The starting design is a 92-residue helical minibinder that rests against its target, ferrous iron transport protein A from the Terrabacteria group, through three helices and a loop.

Starting design: SIEKELVELLEKLDKLPPEEQEDTWDRFMKLFEKTGLMKEFKKKVKKINEENFGPEGEIHIVNIKKTEKKVLYRPRRLLRKIMRKNGFKVKQ

Target: MRNGQRKKQQGGTQTLDTMRRGEHCRILGIDDDRARGQAIRFGMGEGALLSCITKVPAGPLVMRSGRQEIAIGRQLAQRIRIEHLDPQGSC

Predicted structure:
């Protein structure tokens, strides 16, 4: 029995760690200065389009950016703001 | 019991295709944290993840096809080993 404490419940800002396999997103911002610099170099700056390939159990998210596959740790993913692009049919 | 539910969730993961495992993994990890064994598991799995993905806190280019077997299946075998060592009745 969970309370509605997750950021991904409704229209608030979602983070990359809420992605599930097969979903798509757009990067809205990165709340970590070091990772922000790295993200720009990998084409993951604001507005970038990503899809989630998989989530490694006890490990990183693996995302696709263009032709690249990118591993992003769960803690860092919590600081990357995103917009989900998939149809959210129950809303 | 937490112990029984953890074993059942691990058995369920053995039956599910990878694309259907996310919810079960989330439930497992939440309960497993309560056992006090998560620190030992994360310490050991960190080496696997660093070998295949590089250091945490950074963004890394990867080839998931080459790493998939190691990063999806070795952690489960490791979990079973840790759990058996601590009295859980899990199969090998």
């Amino acid at each position: 029995m969970r309370n509605g404490q997750r950021k991904k419940q409704q229209g608030g800002t979602q983070t990359l760690d809420t992605m599930r396999r097969g979903e798509h997103c757009r990067i809205l911002g990165i709340d970590d200065d070091r990772a922000r610099g790295q993200a720009i170099r990998f084409g993951m700056g604001e507005g970038a389009l990503l899809s989630c390939i998989t989530k490694v159990p006890a490990g990183p998210l693996v995302m696709r950016s263009g032709r690249q596959e990118i591993a992003i740790g769960r803690q860092l993913a919590q600081r990357i703001r995103i917009e989900h692009l998939d149809p959210q049919g129950s809303c | 019991s937490i112990e029984k539910e953890l074993v059942e969730l691990l058995e369920k993961l053995d039956k599910l295709p990878p694309e259907e495992q996310e919810d079960t993994w989330d439930r497992f990890m939440k309960l497993f944290e309560k056992t006090g064994l998560m620190k030992e598991f994360k310490k050991k799995v960190k080496k696997i993840n660093e070998e295949n993905f590089g250091p945490e806190g950074e963004i890394h280019i990867v080839n998931i096809k080459k790493t998939e077997k190691k990063v999806l299946y070795r952690p489960r075998r490791l979990l079973r080993k840790i759990m058996r060592k601590n009295g859980f009745k899990v199969k090998q």

The binder's loop runs along a target strand, with H60 and V62 making backbone hydrogen bonds to target A71 and E69. Beside them, binder I59 sits in a largely hydrophobic pocket that includes target A39, F42 and L76. Helices 2, 3 and 4 gather around the target's V56 to P60 segment, while binder E22 and D23 form salt bridges with target R20.

All structures and binding outcomes here are computed predictions, not measurements. Each mutant is made from, and compared with, the template, meaning the best design so far.

## Mutant 1: E22V

Q: True or false: with E22V, the binder is predicted to bind less well than the template.

A: True, it binds less well in the prediction. On helix 2, E22 forms salt bridges with target R20 and K55 and hydrogen-bonds to the R21 backbone. Valine only grazes target T54, and binder D23 also loses its salt bridge. The short, uncharged side chain seems to offer little in return.

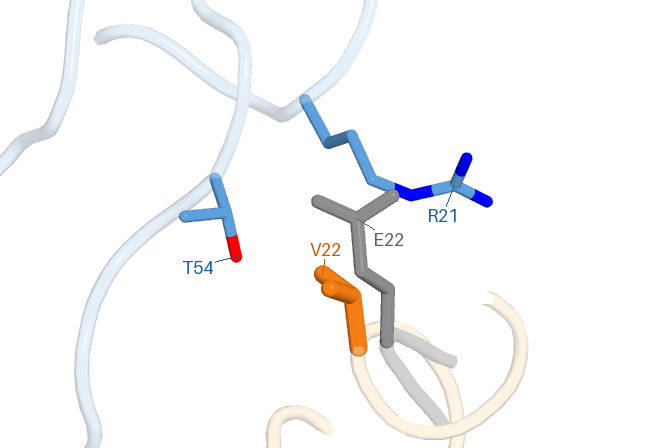
E22V near target R21 and T54, with the old binder overlaid on the new pose, the old side chain gray, the new one orange and target residues blue. The close-ups each come from a single predicted structure, whose polar contacts are dashed; the text goes by what most predictions agree on, which may be fewer bonds.

## Mutant 2: E22K/K30R

Q: Any binding benefit from E22K/K30R?

A: None. The pair is a large predicted liability. No reliable bound arrangement emerges, so new contacts cannot be read. Binder K30 has no steady contact to lose, whereas lysine at 22 would face the positive target R20 and K55. Repulsion is plausible, though neither edit is tested alone.

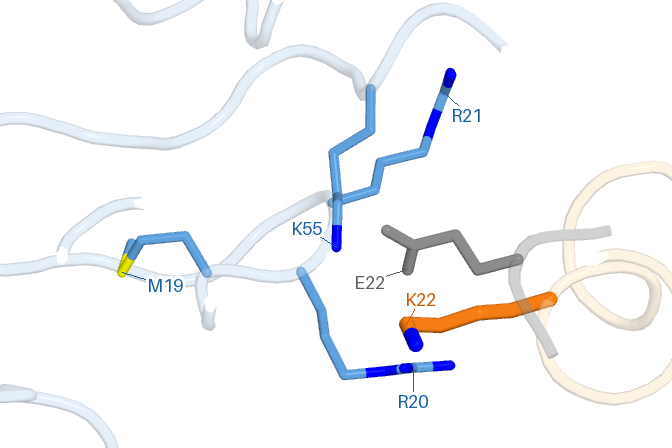
E22K laid onto the earlier pose, beside target M19, R20, R21 and K55.

## Mutant 3: D23Y/D26Q

Q: Would D23Y/D26Q be a step backward for this binder?

A: Yes, predicted binding worsens greatly. In the template, D23 pairs with target R20 and D26 brushes it. The mutant cannot be placed on the target with confidence. Removing both acids from helix 2 may weaken its attraction to this basic patch.

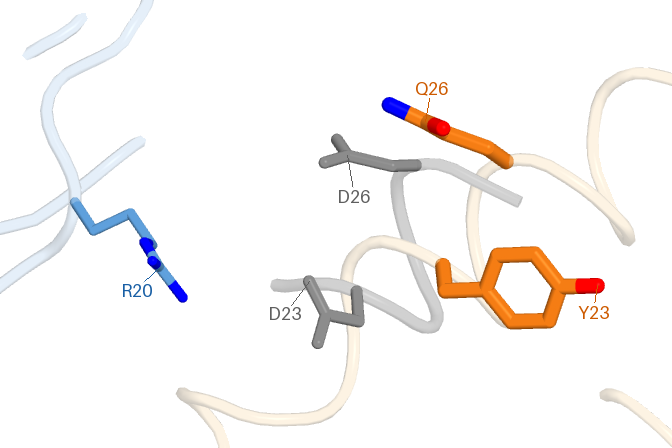
D23Y/D26Q beside target R20.

## Mutant 4: N49S/H60W

Q: Frankly, is N49S/H60W bad news for binding?

A: Yes, modelled binding suffers. On helix 3, N49 hydrogen-bonds to the backbone of target A58, while the shorter serine rests against target P60. In the loop, W60 keeps the backbone pairing and adds packing on target P60 and A71, but binder F53, V62 and I64 each lose some packing. Either the missing bond or the added bulk could be responsible.

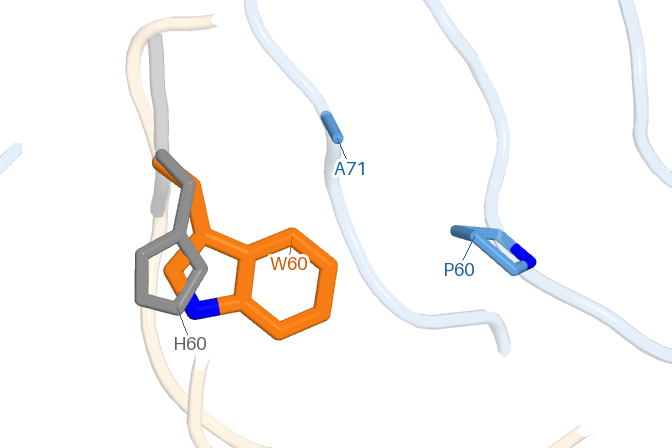
H60W with target P60 and A71.

## Mutant 5: V71E

Q: Is V71E a gain, a loss or neutral for binding?

A: A predicted loss. V71, on helix 4, lies against target V56, and glutamate finds no steady partner. New contacts from binder V45 and P75 to target A58 and P57 do not make up the difference. A charge is probably unwelcome beside this nonpolar surface.

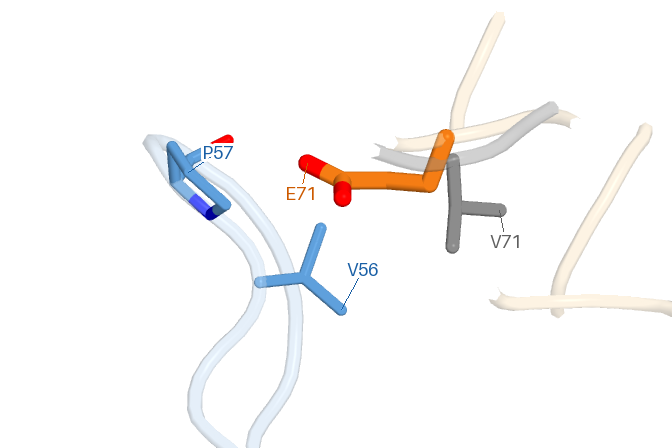
V71E near target V56 and P57.

## Mutant 6: E22W

Q: What does E22W do to binding?

A: It strengthens predicted binding. The glutamate's salt bridges go, but tryptophan spreads across target R21, T54, V56 and P57, and binder D23 switches its salt bridge from target R20 to R21. The broad ring apparently covers enough surface to repay the lost charge, as valine could not. This mutant becomes the template.

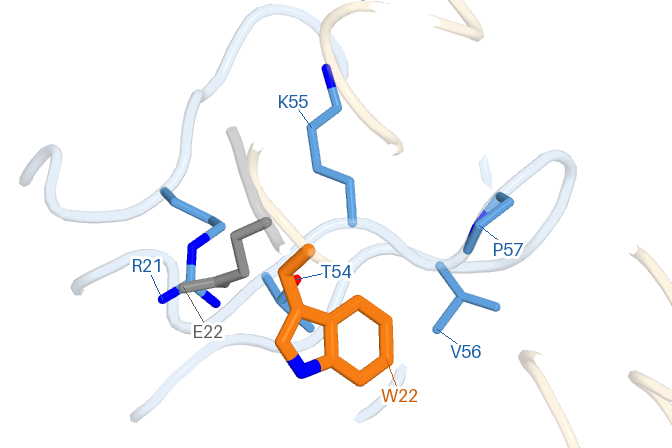
E22W among target R21, T54, K55, V56 and P57, with the old binder overlaid on the new pose.

## Mutant 7: H60F

Q: True or false: with H60F, the binder no longer binds as well as the template.

A: True, it is predicted to bind far less well. Histidine and phenylalanine make the same backbone hydrogen bond from the loop to target A71, so the contacts do not explain the drop.

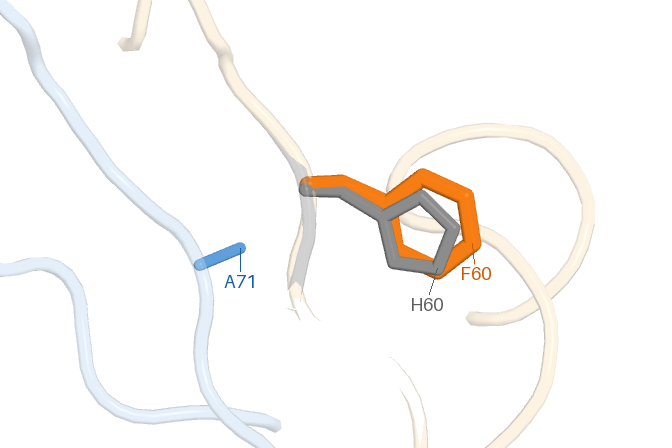
H60F beside target A71.

## Mutant 8: K30E

Q: Does K30E bring any binding benefit?

A: No benefit and no harm are predicted. Neither lysine nor glutamate at this helix 2 position holds a contact with the target, which may be why the charge reversal matters so little. The template keeps K30.

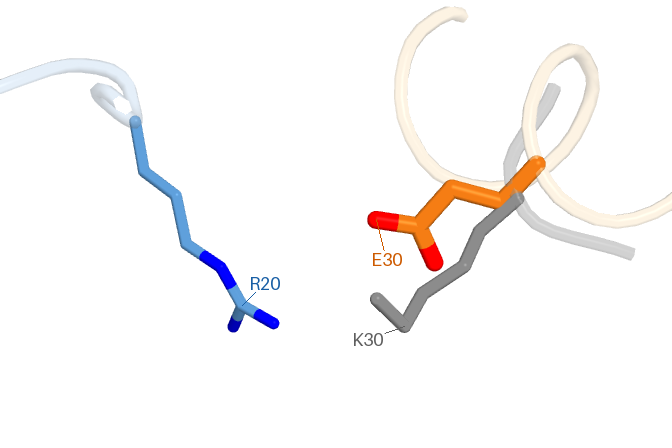
K30E shown with target R20.

## Mutant 9: E58M

Q: Would E58M set this binder back?

A: Yes, computed binding worsens. In the template, loop residue E58 only skims target Q38, A71, G73 and L76, and methionine does much the same without G73. These contacts explain little. E58 does pair with target R34 in the starting design, so its charge may still be useful.

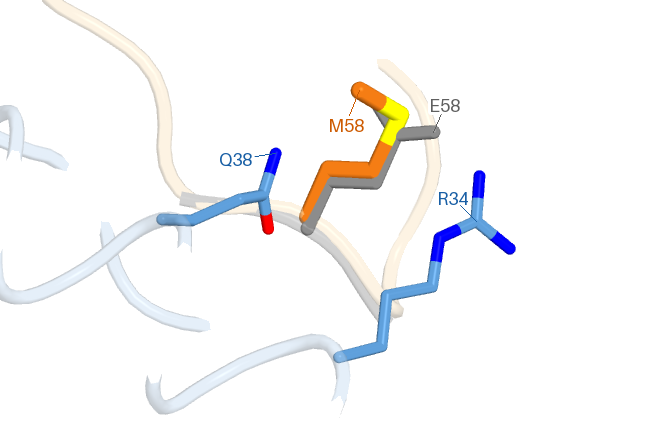
E58M near target R34 and Q38.

## Mutant 10: F41M/V71A

Q: In plain terms, is F41M/V71A bad news for binding?

A: No, good news: predicted binding rises. F41 on helix 3 touches target A58, and V71 on helix 4 touches target V56. Neither replacement keeps a steady contact, and binder L72 leaves target P57. However, binder N49 now meets target G59, and binder I64 meets target I53. Less bulk may let the binder settle better, though neither edit can be credited alone. Both join E22W in the template.

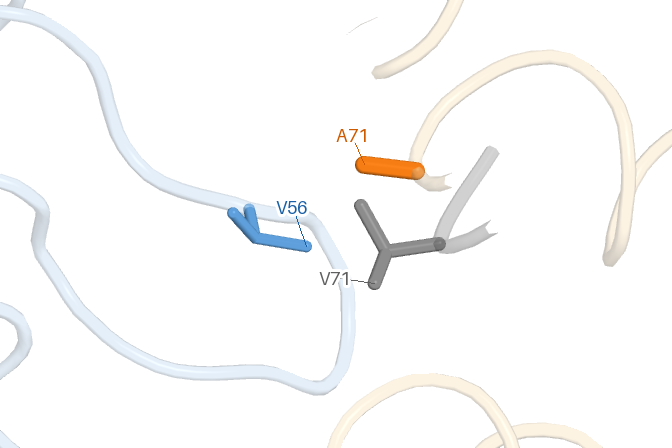
V71A beside target V56.

## Mutant 11: E33G/I59M

Q: Label E33G/I59M as gain, loss or neutral for binding: which fits?

A: Loss, and a large one in the prediction. Methionine stays in the pocket, trading target I70 for M44 and I72, but loses the backbone hydrogen bond to Q38. Binder D23 loses its salt bridge, and I64 leaves target I53. Binder position 33 has no steady contact either way, though glycine could loosen helix 2. This mutant alone cannot separate the two edits.

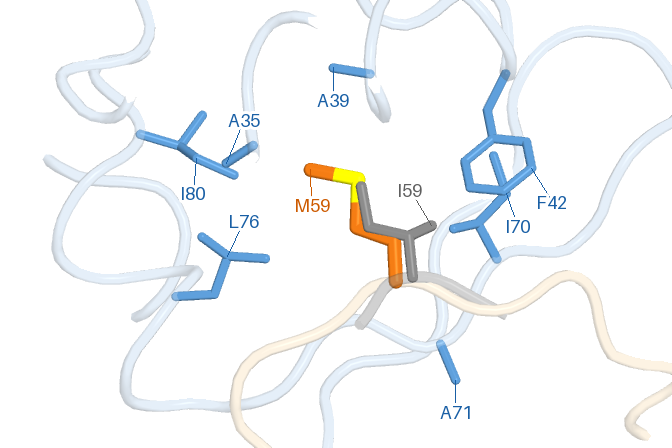
I59M among target A39, F42, I70 and L76.

## Mutant 12: I59M

Q: What does I59M alone do to binding?

A: Nothing notable; predicted binding holds steady. Methionine gives up the hydrogen bond to target Q38 and the contact with I70, but reaches M44 and keeps the other pocket contacts. The previous loss therefore points to E33G, by itself or in combination. The template keeps I59.

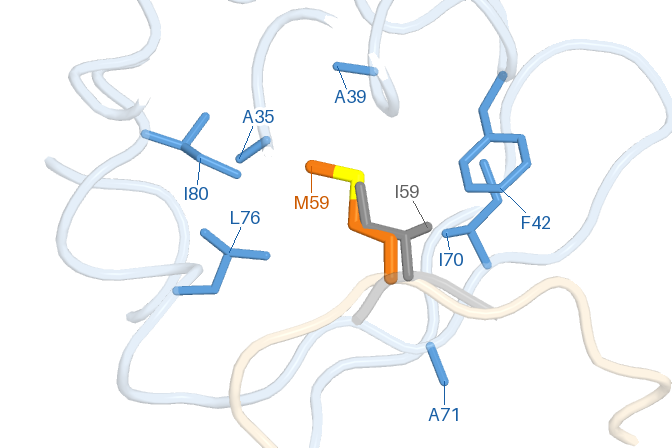
I59M with target A35, A39, F42, I70 and L76.

## Mutant 13: W22Q/E56P

Q: True or false: with W22Q/E56P, the binder falls short of the template.

A: True, and by a wide margin in predicted binding. Glutamine touches only target K55 in place of tryptophan's broad footprint, and binder D23 loses its salt bridge. Binder loop position 56 makes only glancing contact before and after. Losing the ring is the likelier cause, though proline may also strain the loop.

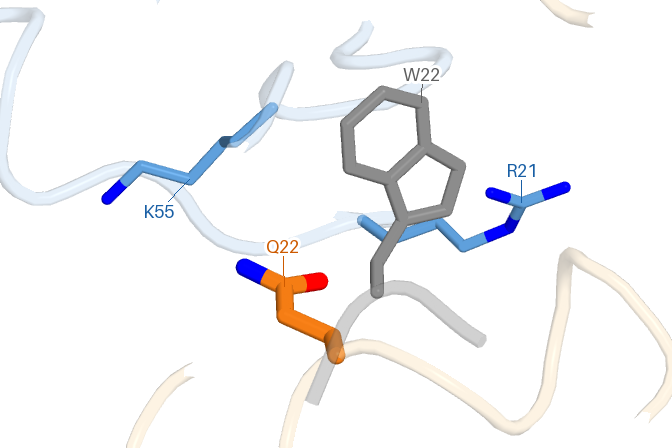
W22Q near target R21 and K55, with the old binder overlaid on the new pose.

## Mutant 14: M29F/M41F

Q: Any binding benefit from M29F/M41F?

A: None. It is modelled as a severe liability. M29 on helix 2 presses against target P57, whereas F29 merely brushes A58. The restored F41 regains target A58, but the contacts with target G59 and I53 gained in mutant 10 disappear. Two rigid rings may crowd this target loop, although their separate effects are unknown.

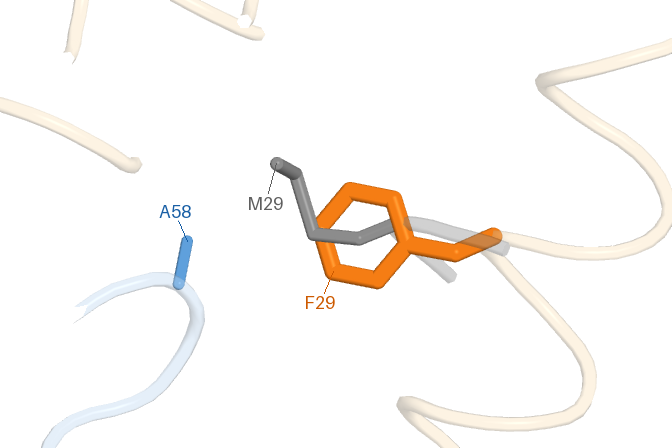
M29F near target A58, with the old binder overlaid on the new pose.

## Mutant 15: W22M

Q: Would W22M be a step backward?

A: Yes, predicted binding worsens sharply. Methionine keeps target V56 and P57 and adds K55, but loses R21 and T54. Binder D23 loses its salt bridge, and N49 leaves target G59. Being hydrophobic seems insufficient here, and the width of tryptophan's ring probably matters.

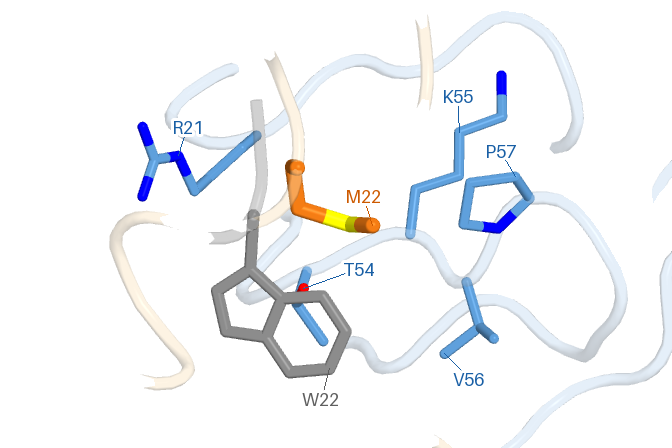
W22M among target R21, T54, K55, V56 and P57.

## Mutant 16: P75K

Q: Honestly, is P75K bad news for binding?

A: Yes, binding is expected to suffer badly. P75 on helix 4 has no steady target contact. Lysine adds a hydrogen bond to the backbone of target P57, but binder W22 comes away from target V56 and P57. The new bond appears to cost more valuable packing.

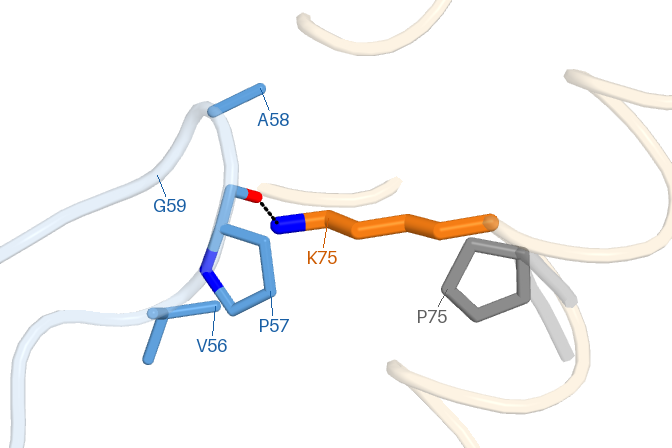
P75K beside target V56, P57, A58 and G59.

## Mutant 17: I59L

Q: Gain, loss or neutral: which label suits I59L?

A: Gain, as predicted binding improves. Leucine keeps the backbone hydrogen bond to target Q38 and the packing on Q38, A39, F42 and L76, while exchanging I70 for I72. Binder I61 picks up target Q68, and binder I64 loses target V62. Moving the side chain's branch outward may fit the pocket better while preserving the bond that methionine loses. I59L enters the template.

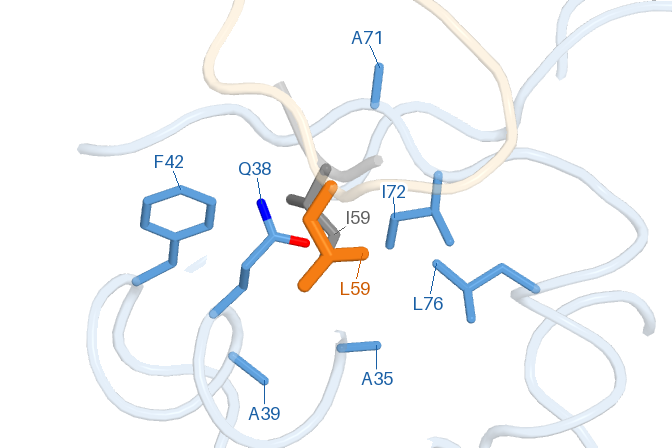
I59L among target Q38, A39, F42, I72 and L76.

## The design and its interface

The best design overall is mutant 17, which carries E22W/F41M/I59L/V71A and is predicted to bind far better than the start, with a confidently modelled interface.

Final design: SIEKELVELLEKLDKLPPEEQWDTWDRFMKLFEKTGLMKEMKKKVKKINEENFGPEGELHIVNIKKTEKKALYRPRRLLRKIMRKNGFKVKQ

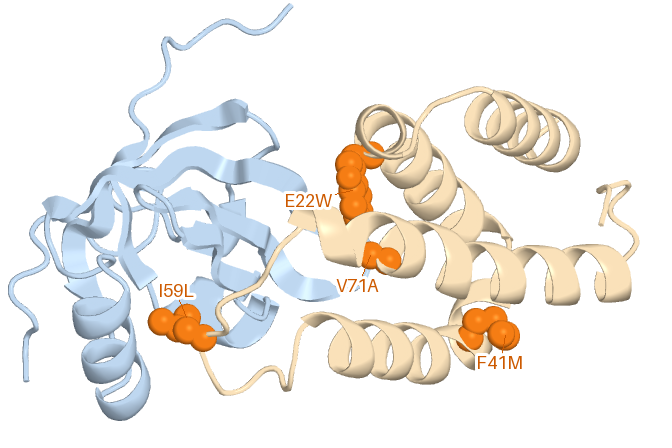
The whole final complex, with the target pale blue, the binder pale orange and side chains that differ from the start as orange spheres.

The predictions favor a binder that holds two neighboring surfaces. Along the target's E69 to A71 strand, they favor backbone pairing through binder H60 and V62, flanked by nonpolar I61 and I64, with leucine at 59 in the pocket by target F42. Around target V56 to P60, they favor tryptophan's broad ring at binder position 22, supported by packing from W25, M29 and F53 and a hydrogen bond from N49. The smaller M41 and A71 are favored as a pair in the binder.

The predictions disfavor smaller replacements for binder W22, phenylalanine at 60, glutamate at 71, lysine at 75 and methionine in place of E58. Paired edits suggest, less firmly, keeping the acids at 23 and 26 near the target's arginines, and avoiding a positive charge at 22, glycine at 33 and aromatic rings at both 29 and 41.